The site on this target, a MarR-family DNA-binding transcriptional regulator from Actinomycetes, posed a problem of charge. Arginines dominated the surface, but acidic residues and small nonpolar patches lay among them, so a binder had to accommodate all three within a short span. All structures and outcomes described here were computed, with the effect of each mutation inferred from a predicted interface and never measured.

Target sequence: MAAVGPLSHAVFRTARLHKALVARLLRDSGLRPGQELVLMALWQDGPQRQVDLVTSLGSDAPTMARSITRLERAGLVARRPSPTDRRAVIVEATPAALPLRAKVEHAWGELERLTAGALSAPRRAEILDALAALEANLTAAETAVDS

Starting design, a 94-residue minibinder: MSKELEEALKEFAKALEENEEEIKKFPKDARNYLITKMVAAEDALENKDVELFKKHYDLDYYRELIKEAKGEHKEKYKKFEKYFEKVFKALKKQ

Computed backbone of the complex, before any changes:
């Protein structure tokens, strides 16, 4: 029983604890869980298609649409049609989101520090490589299962 | 928001939600368009405020999507046109 899916269990527990920690660090921000990830993606990569945010953040269309709609109602993002494809919606962070940027980035810096703990730089690099391998395996499996 | 518009939005969102499995099989941009309109209708109902919905609502675009569609997609997209039309009519009366 304890040996069934040890990698899967470790991923689940780590992700749950990580999510709970970031929620605590951002509890006074007014953001719902996951909204900080949308804003961070927009601040880092600039305006981009809503469908690309679904993919890059590992979300689904309804969840992303709800997050972006709530952010738009709060004035933190804006949506406009793509000038090159009427079907595509471009999402961008608004200037009203700028006061949150420092708070979100500080919270994620603290999250990174607390998550890494006393791990050495070589150990962190090994973990990043291992997680990248797991992500590649799961991405490939998603295509095989959904087909 | 009028009672007629509220009922049209409820019917619209319900129709799209009930057909989610079919909509998932649509081309990515058509799927995203429909899901975004479903969510906008839900938002308008929750907040009793249609302004965000109206900003992104475009019946003419949906009719163009139907017009340009090929094969079985045209009939599938046309299935939802009546719900778009009811919302449009209710918006005009407001």
């Amino acid at each position: 029983m304890a040996a069934v899916g040890p990698l899967s269990h470790a991923v689940f527990r780590t992700a749950r604890l990580h999510k709970a920690l970031v929620a605590r660090l951002l509890r006074d921000s007014g953001l719902r869980p996951g909204q900080e990830l949308v804003l961070m993606a927009l601040w880092q990569d600039g305006p981009q298609r809503q469908v690309d945010l679904v993919t890059s953040l590992g979300s689904d269309a309804p969840t992303m649409a709800r997050s972006i709609t709530r952010l738009e109602r709060a004035g933190l993002v804006a949506r406009r049609p793509s000038p090159t494809d009427r079907r595509a919606v471009i999402v961008e962070a608004t200037p009203a989101a700028l006061p949150l940027r420092a708070k979100v980035e500080h919270a994620w810096g603290e999250l990174e520090r607390l998550t890494a703990g006393a791990l050495s730089a070589p150990r962190r690099a090994e973990i990043l490589d291992a997680l990248a391998a797991l992500e590649a395996n799961l991405t490939a499996a998603e295509t095989a299962v959904d087909s | 928001m009028s009672k007629e518009l509220e009922e049209a939005l409820k019917e619209f969102a319900k129709a799209l939600e009930e057909n989610e499995e079919e909509i998932k099989k649509f081309p990515k941009d058509a799927r995203n368009y429909l899901i975004t309109k479903m969510v906008a209708a839900e938002d308008a109902l929750e907040n009793k405020d249609v302004e965000l919905f109206k900003k992104h609502y475009d019946l003419d675009y949906y009719r163009e999507l139907i017009k340009e569609a090929k094969g079985e997609h045209k009939e599938k997209y046309k299935k939802f046109e009546k719900y778009f039309e009811k919302v449009f009519k209710a918006l005009k009366k407001q």

Binder helix 2 ran along target residues Q50, V51, A61, P62, A65, R66, T69 and R73. Helix 3 faced target E72, R73 and R79, and helix 4 met the target loop bearing R86 and R87. Every mutation was made in the binder and compared with the baseline, the best design up to that point.

Trial 1 combined V39→A, H56→E, Y61→D and E68→N. V39 had rested on target A65 and R66, and H56 had hydrogen-bonded to target E72 and touched R79. Y61 had lain against target R86 and R87, while E68 had formed a salt bridge with R87. Carrying these mutations, the binder was predicted to bind worse than the baseline. A39 kept its partners, and E56 paired with R79 but sat near the like-charged E72. D61 and N68 made no lasting contact. The lost grip on the arginine loop and the new repulsion may both have contributed.

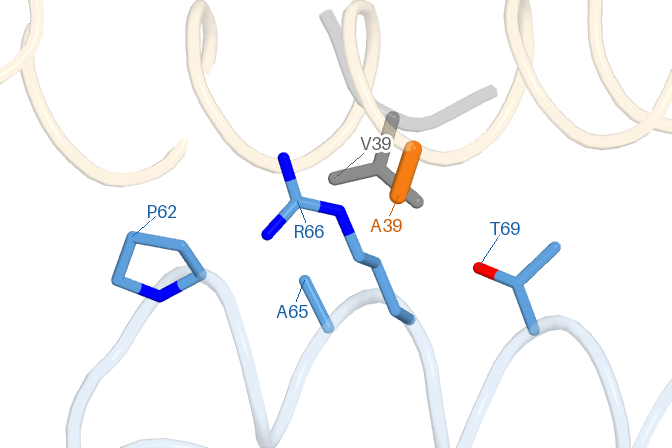
V39→A beside target P62, A65, R66 and T69, with the old side chain in gray, the new one in orange and target residues in blue. Only one of the repeated predictions is pictured each time, with dashes for its possible hydrogen bonds; the text counts only contacts that most of the models share.

Trial 2 introduced F26→L, H56→Y, E64→D and K92→E. H56 had engaged target E72 and R79, E64 had grazed target R86, and the other two had no stable partner. This set tended to leave predicted binding alone and was not kept. Y56 preserved the histidine's contacts, as suits another ring that can donate a hydrogen bond. D64 gained a salt bridge with R86 while binder E68 lost its own with R87, perhaps an even exchange.

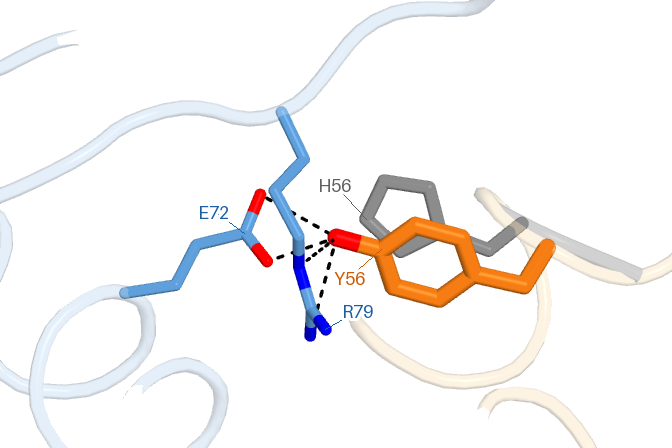
H56→Y beside target E72 and R79.

Trial 3 placed K28→T, D29→E, N32→H and D43→Y in helix 2. K28 and N32 had touched target V51, with K28 near the like-charged target R49 and D29 near target D85. D43 had contacted target T69 and paired with R73. Swapping in these residues left the binder a far weaker partner in the prediction. No reliable binding pose emerged, so new contacts could not be read. Exchanging the carboxylate that faced R73 for a bulky ring was one plausible cause.

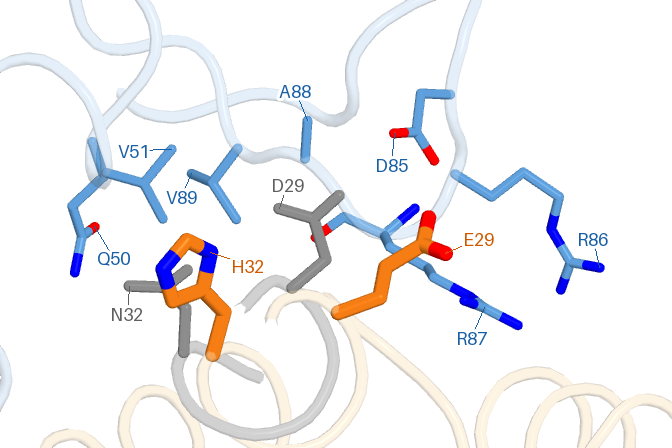
N32→H and D29→E, laid onto the earlier design's pose, near target Q50, V51 and D85 to V89.

Trial 4 tested Y61→W alone, at the helix 4 residue lying against target R86 and R87. The mutation was expected to leave binding about as it was, and Y61 was retained. W61 met the same arginines. Aromatic faces pair well with arginine side chains, and either ring apparently served here.

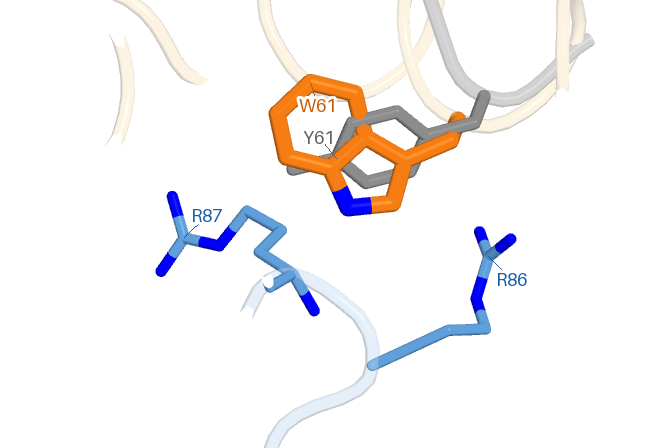
Y61→W beside target R86 and R87.

Trial 5 made A40→L, at a helix 2 position with no persistent target contact. Seemingly, the variant's predicted affinity was higher than the baseline's, and it became the new baseline. L40 reached just far enough to brush target T69 and R79. Such light contact explained the gain only in part, although leucine may have filled space between the proteins or steadied the binder's helices. In this baseline, binder E64 paired with target R86, and E68 no longer held R87.

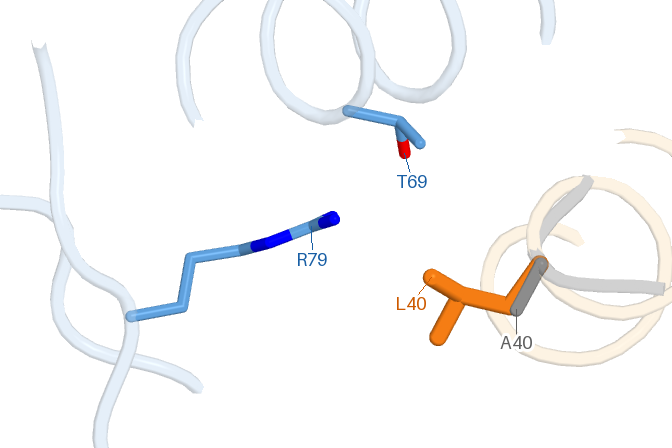
A40→L beside target T69 and R79.

Trial 6 combined D29→E, N32→R, V39→A and E68→R. D29 had been near target D85, N32 had touched target V51, V39 had covered target A65 and R66, and E68 had been free of the target. In silico, affinity declined relative to the baseline. E29 reached target R87, R32 only skimmed V51 and R87, A39 kept its neighbors, and R68 found no partner. Binder D43 and D49 added contact with target R73. Extra positive charge near an arginine-rich surface may have been unfavorable. V39→A, shared with trial 1, may also have thinned the nonpolar contact, but it was never isolated.

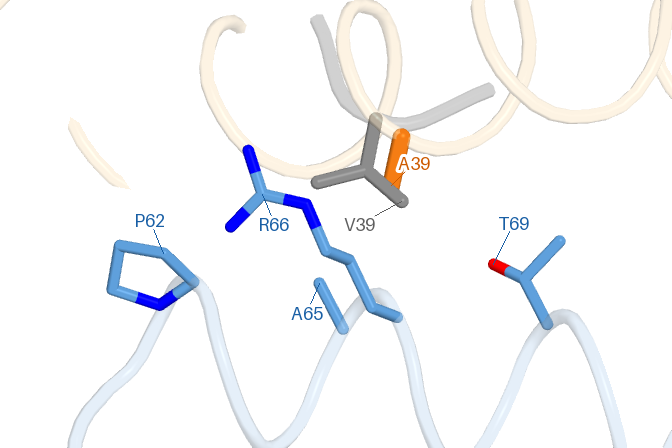
V39→A beside target P62, A65, R66 and T69.

Trial 7 introduced I35→Y, L52→V, H56→N and E68→L. I35 had sat on target A61 and P62, L52 on target E72 and R73, and H56 between target E72 and R79, while E68 had no regular partner. With these mutations, the binder was predicted to bind far worse than the baseline. Y35 and V52 kept the same neighbors, and L68 gained none. N56 still hydrogen-bonded to E72 but lost R79, and binder K55 lost its salt bridge with E72. The smaller side chains probably loosened helix 3, and tyrosine may have fitted the small nonpolar patch poorly.

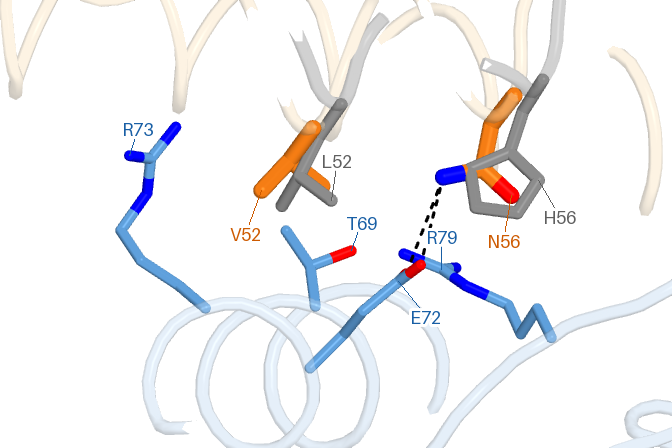
L52→V and H56→N beside target T69, E72, R73 and R79.

Trial 8 brought together K37→M, H56→Y, E64→D and H73→F. H56 had bonded to target E72 and touched R79, E64 had paired with target R86, and binder K37 and H73 had no consistent target contact. This combination tended to worsen predicted binding by a large margin. The contacts did not explain why: Y56 kept E72 and added a hydrogen bond to the R79 backbone, and D64 kept its salt bridge. Both had been tolerated in trial 2, which pointed tentatively to an indirect effect of M37 or F73, or to a poor match with L40.

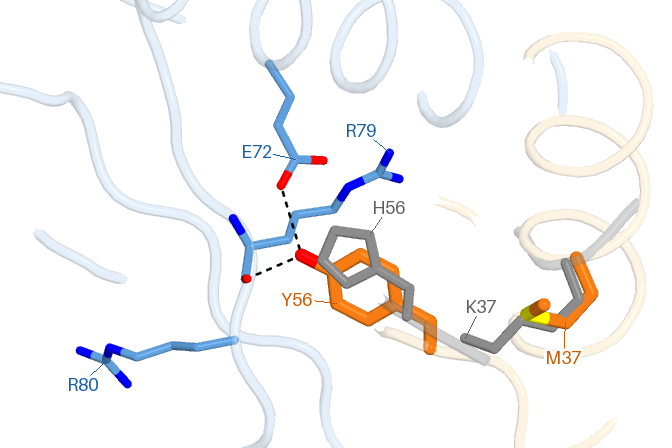
H56→Y and K37→M near target E72, R79 and R80.

Trial 9 tested Y33→F, at a helix 2 residue that had only grazed target R87. Swapping in phenylalanine left the binder about equally good in the prediction, and the baseline stood. The faint contact disappeared, suggesting that neither it nor the hydroxyl contributed much.

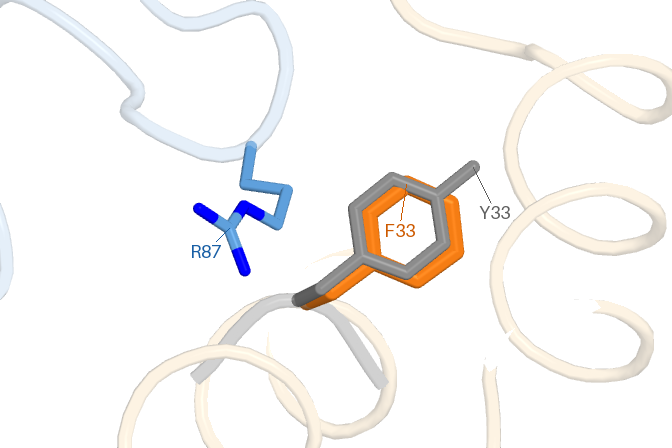
Y33→F near target R87.

Trial 10 made L65→Q in helix 4, where leucine had leaned on target R87. The mutation was expected to leave binding essentially unchanged and was not adopted. Q65 kept that contact, so a strictly nonpolar side chain seemed unnecessary. Elsewhere, binder D29 paired with target R49, K28 no longer sat close to R49, and N32 hydrogen-bonded to target Q50. These favorable-looking shifts brought no net gain.

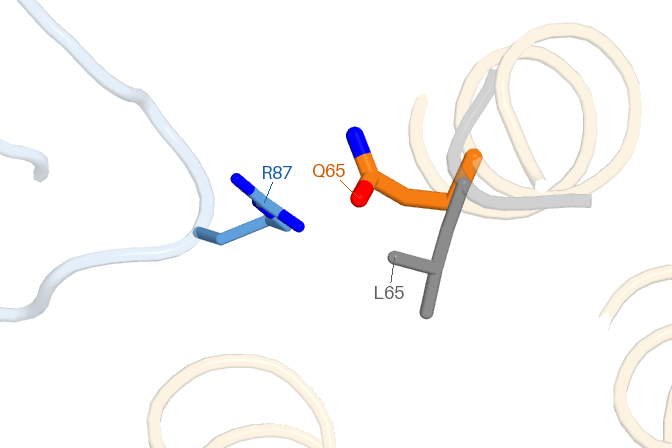
L65→Q beside target R87.

Trial 11 combined N32→D, M38→R, L65→I and E68→S. N32 had touched target V51, M38 had brushed target R66, L65 had contacted target R87, and E68 had no fixed partner. The variant's computed affinity appeared about the same as the baseline's, so it was set aside. D32 and I65 kept their contacts, S68 made none, and binder Y33 settled against R87. R38 sat near the like-charged R66 without evident cost, perhaps because binder E42 already paired with that arginine.

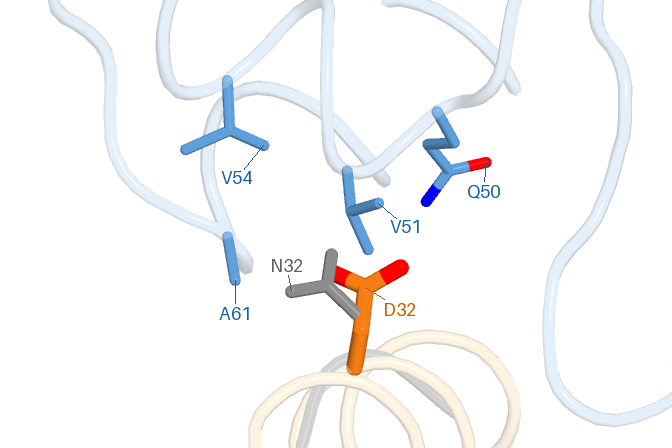
N32→D beside target Q50, V51, V54 and A61.

Trial 12 introduced E20→D, I35→M, D43→N and L65→E. E20 had skimmed target P62, and I35 had covered A61 and P62. D43 had touched target T69 and paired with R73, and L65 had met target R87. In silico, affinity fell far below the baseline, and the variant could not be placed on the target with confidence. As in trial 3, position 43 had lost its charge, this time with little change in size, which strengthened the inference that its salt bridge mattered. However, I35 had also been replaced, as in trial 7, so the cause remained unresolved.

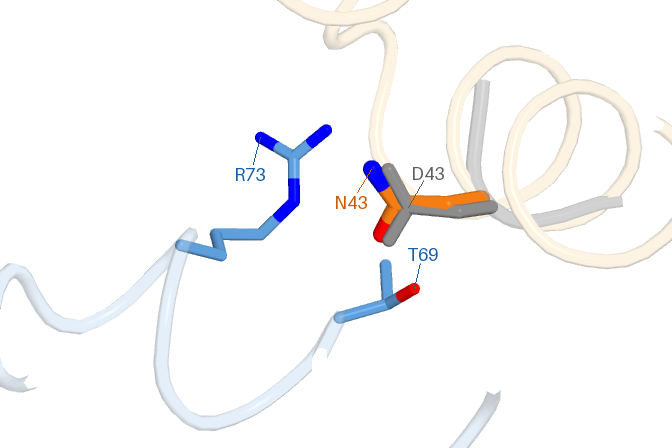
D43→N, laid onto the earlier design's pose, beside target T69 and R73.

Trial 13 tested E64→D alone, shortening the helix 4 side chain that paired with target R86. Carrying this mutation, the binder was predicted to bind much like the baseline, and E64 stayed. D64 kept the salt bridge, probably because the flexible arginine could meet either acid. This made E64→D an unlikely sole cause of the drop in trial 8.

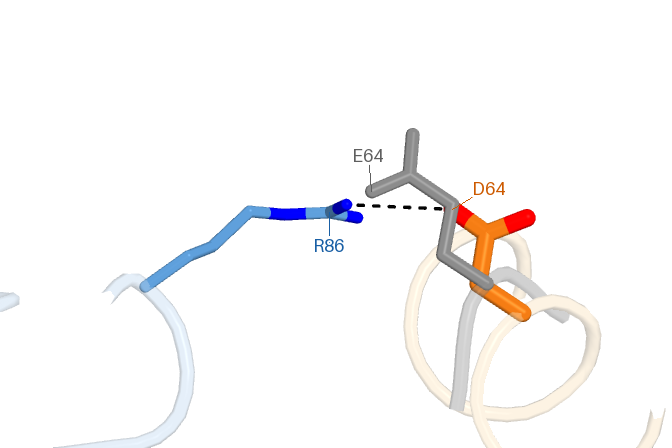
E64→D beside target R86.

Trial 14 combined S2→E, N32→S, E68→Q and E75→K. Only N32, against target V51, had made a sustained contact. The set tended to leave modelled binding where it was and was not carried forward. S32 lightly touched target Q50 and V51, and the others stayed clear of the target. Together with trial 11, this suggested that position 32 accepted several small polar residues.

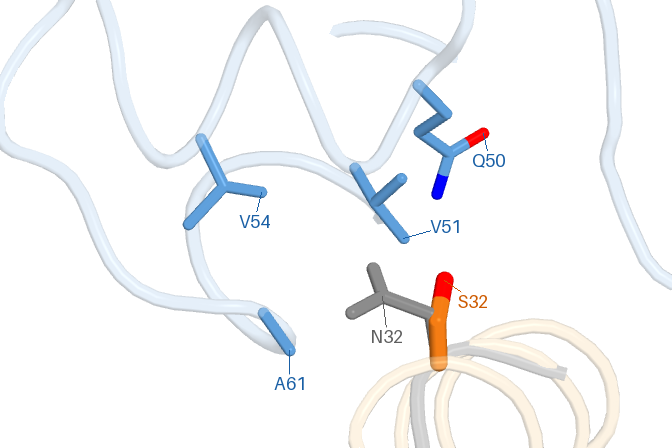
N32→S beside target Q50, V51, V54 and A61.

Trial 15 introduced D29→E, A30→E, M38→R and Q94→E. D29 had been close to target D85, M38 had grazed target R66, and A30 and Q94 had no steady partners. Swapping in these residues gave a stronger predicted binder, which became the baseline. E29 formed a salt bridge with target R49 and touched V51, R87 and A88, though it remained near D85. E30 lay against R87 and paired with it, and binder N32 gained a hydrogen bond to target Q50. R38 again neighbored R66, and E94 made no contact. The two helix 2 glutamates were the likeliest source of the gain, since they complemented nearby arginines. Neither was isolated, and E29 had also appeared in the poorer variants of trials 3 and 6.

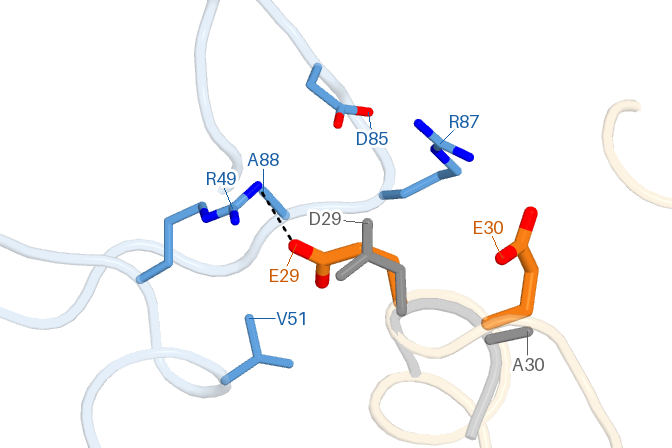
D29→E and A30→E beside target R49, V51, D85, R87 and A88.

The best design overall was that of trial 15, which carried D29→E, A30→E, M38→R, A40→L and Q94→E. It had a confidently modelled interface and was predicted to bind far better than the starting design.

Final sequence: MSKELEEALKEFAKALEENEEEIKKFPKEERNYLITKRVLAEDALENKDVELFKKHYDLDYYRELIKEAKGEHKEKYKKFEKYFEKVFKALKKE

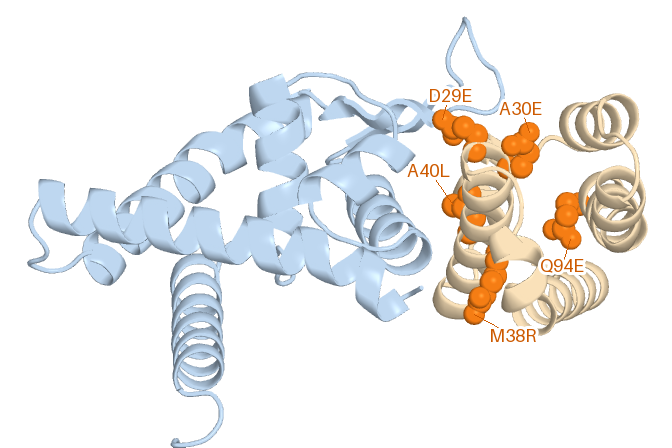
The final complex, with the target in pale blue, the binder in pale orange and side chains that differ from the start as orange spheres.

Overall, the predictions favored a binder that met this target's arginines with carboxylates: E29 at target R49, E30 at R87, E42 at R66, D43 and D49 at R73, and either acid at position 64 for R86. They also favored aliphatic side chains at binder positions 35, 39, 40 and 52, along the surface from target A61 to R79, although only L40 was tested alone. Target E72 was best served by binder K55 and a hydrogen-bonding ring at position 56, and target R86 and R87 by an aromatic residue at 61. Binder T36 and a small polar residue at 32 suited target Q50 and V51, while positions 33 and 65 tolerated the single substitutions tried. On the evidence of combined mutations, the changes to avoid were removing the charge at 43, replacing I35, shrinking V39 or L52, placing acids at 56 and 61, putting a large basic residue at 32, and altering K37 and H73 together.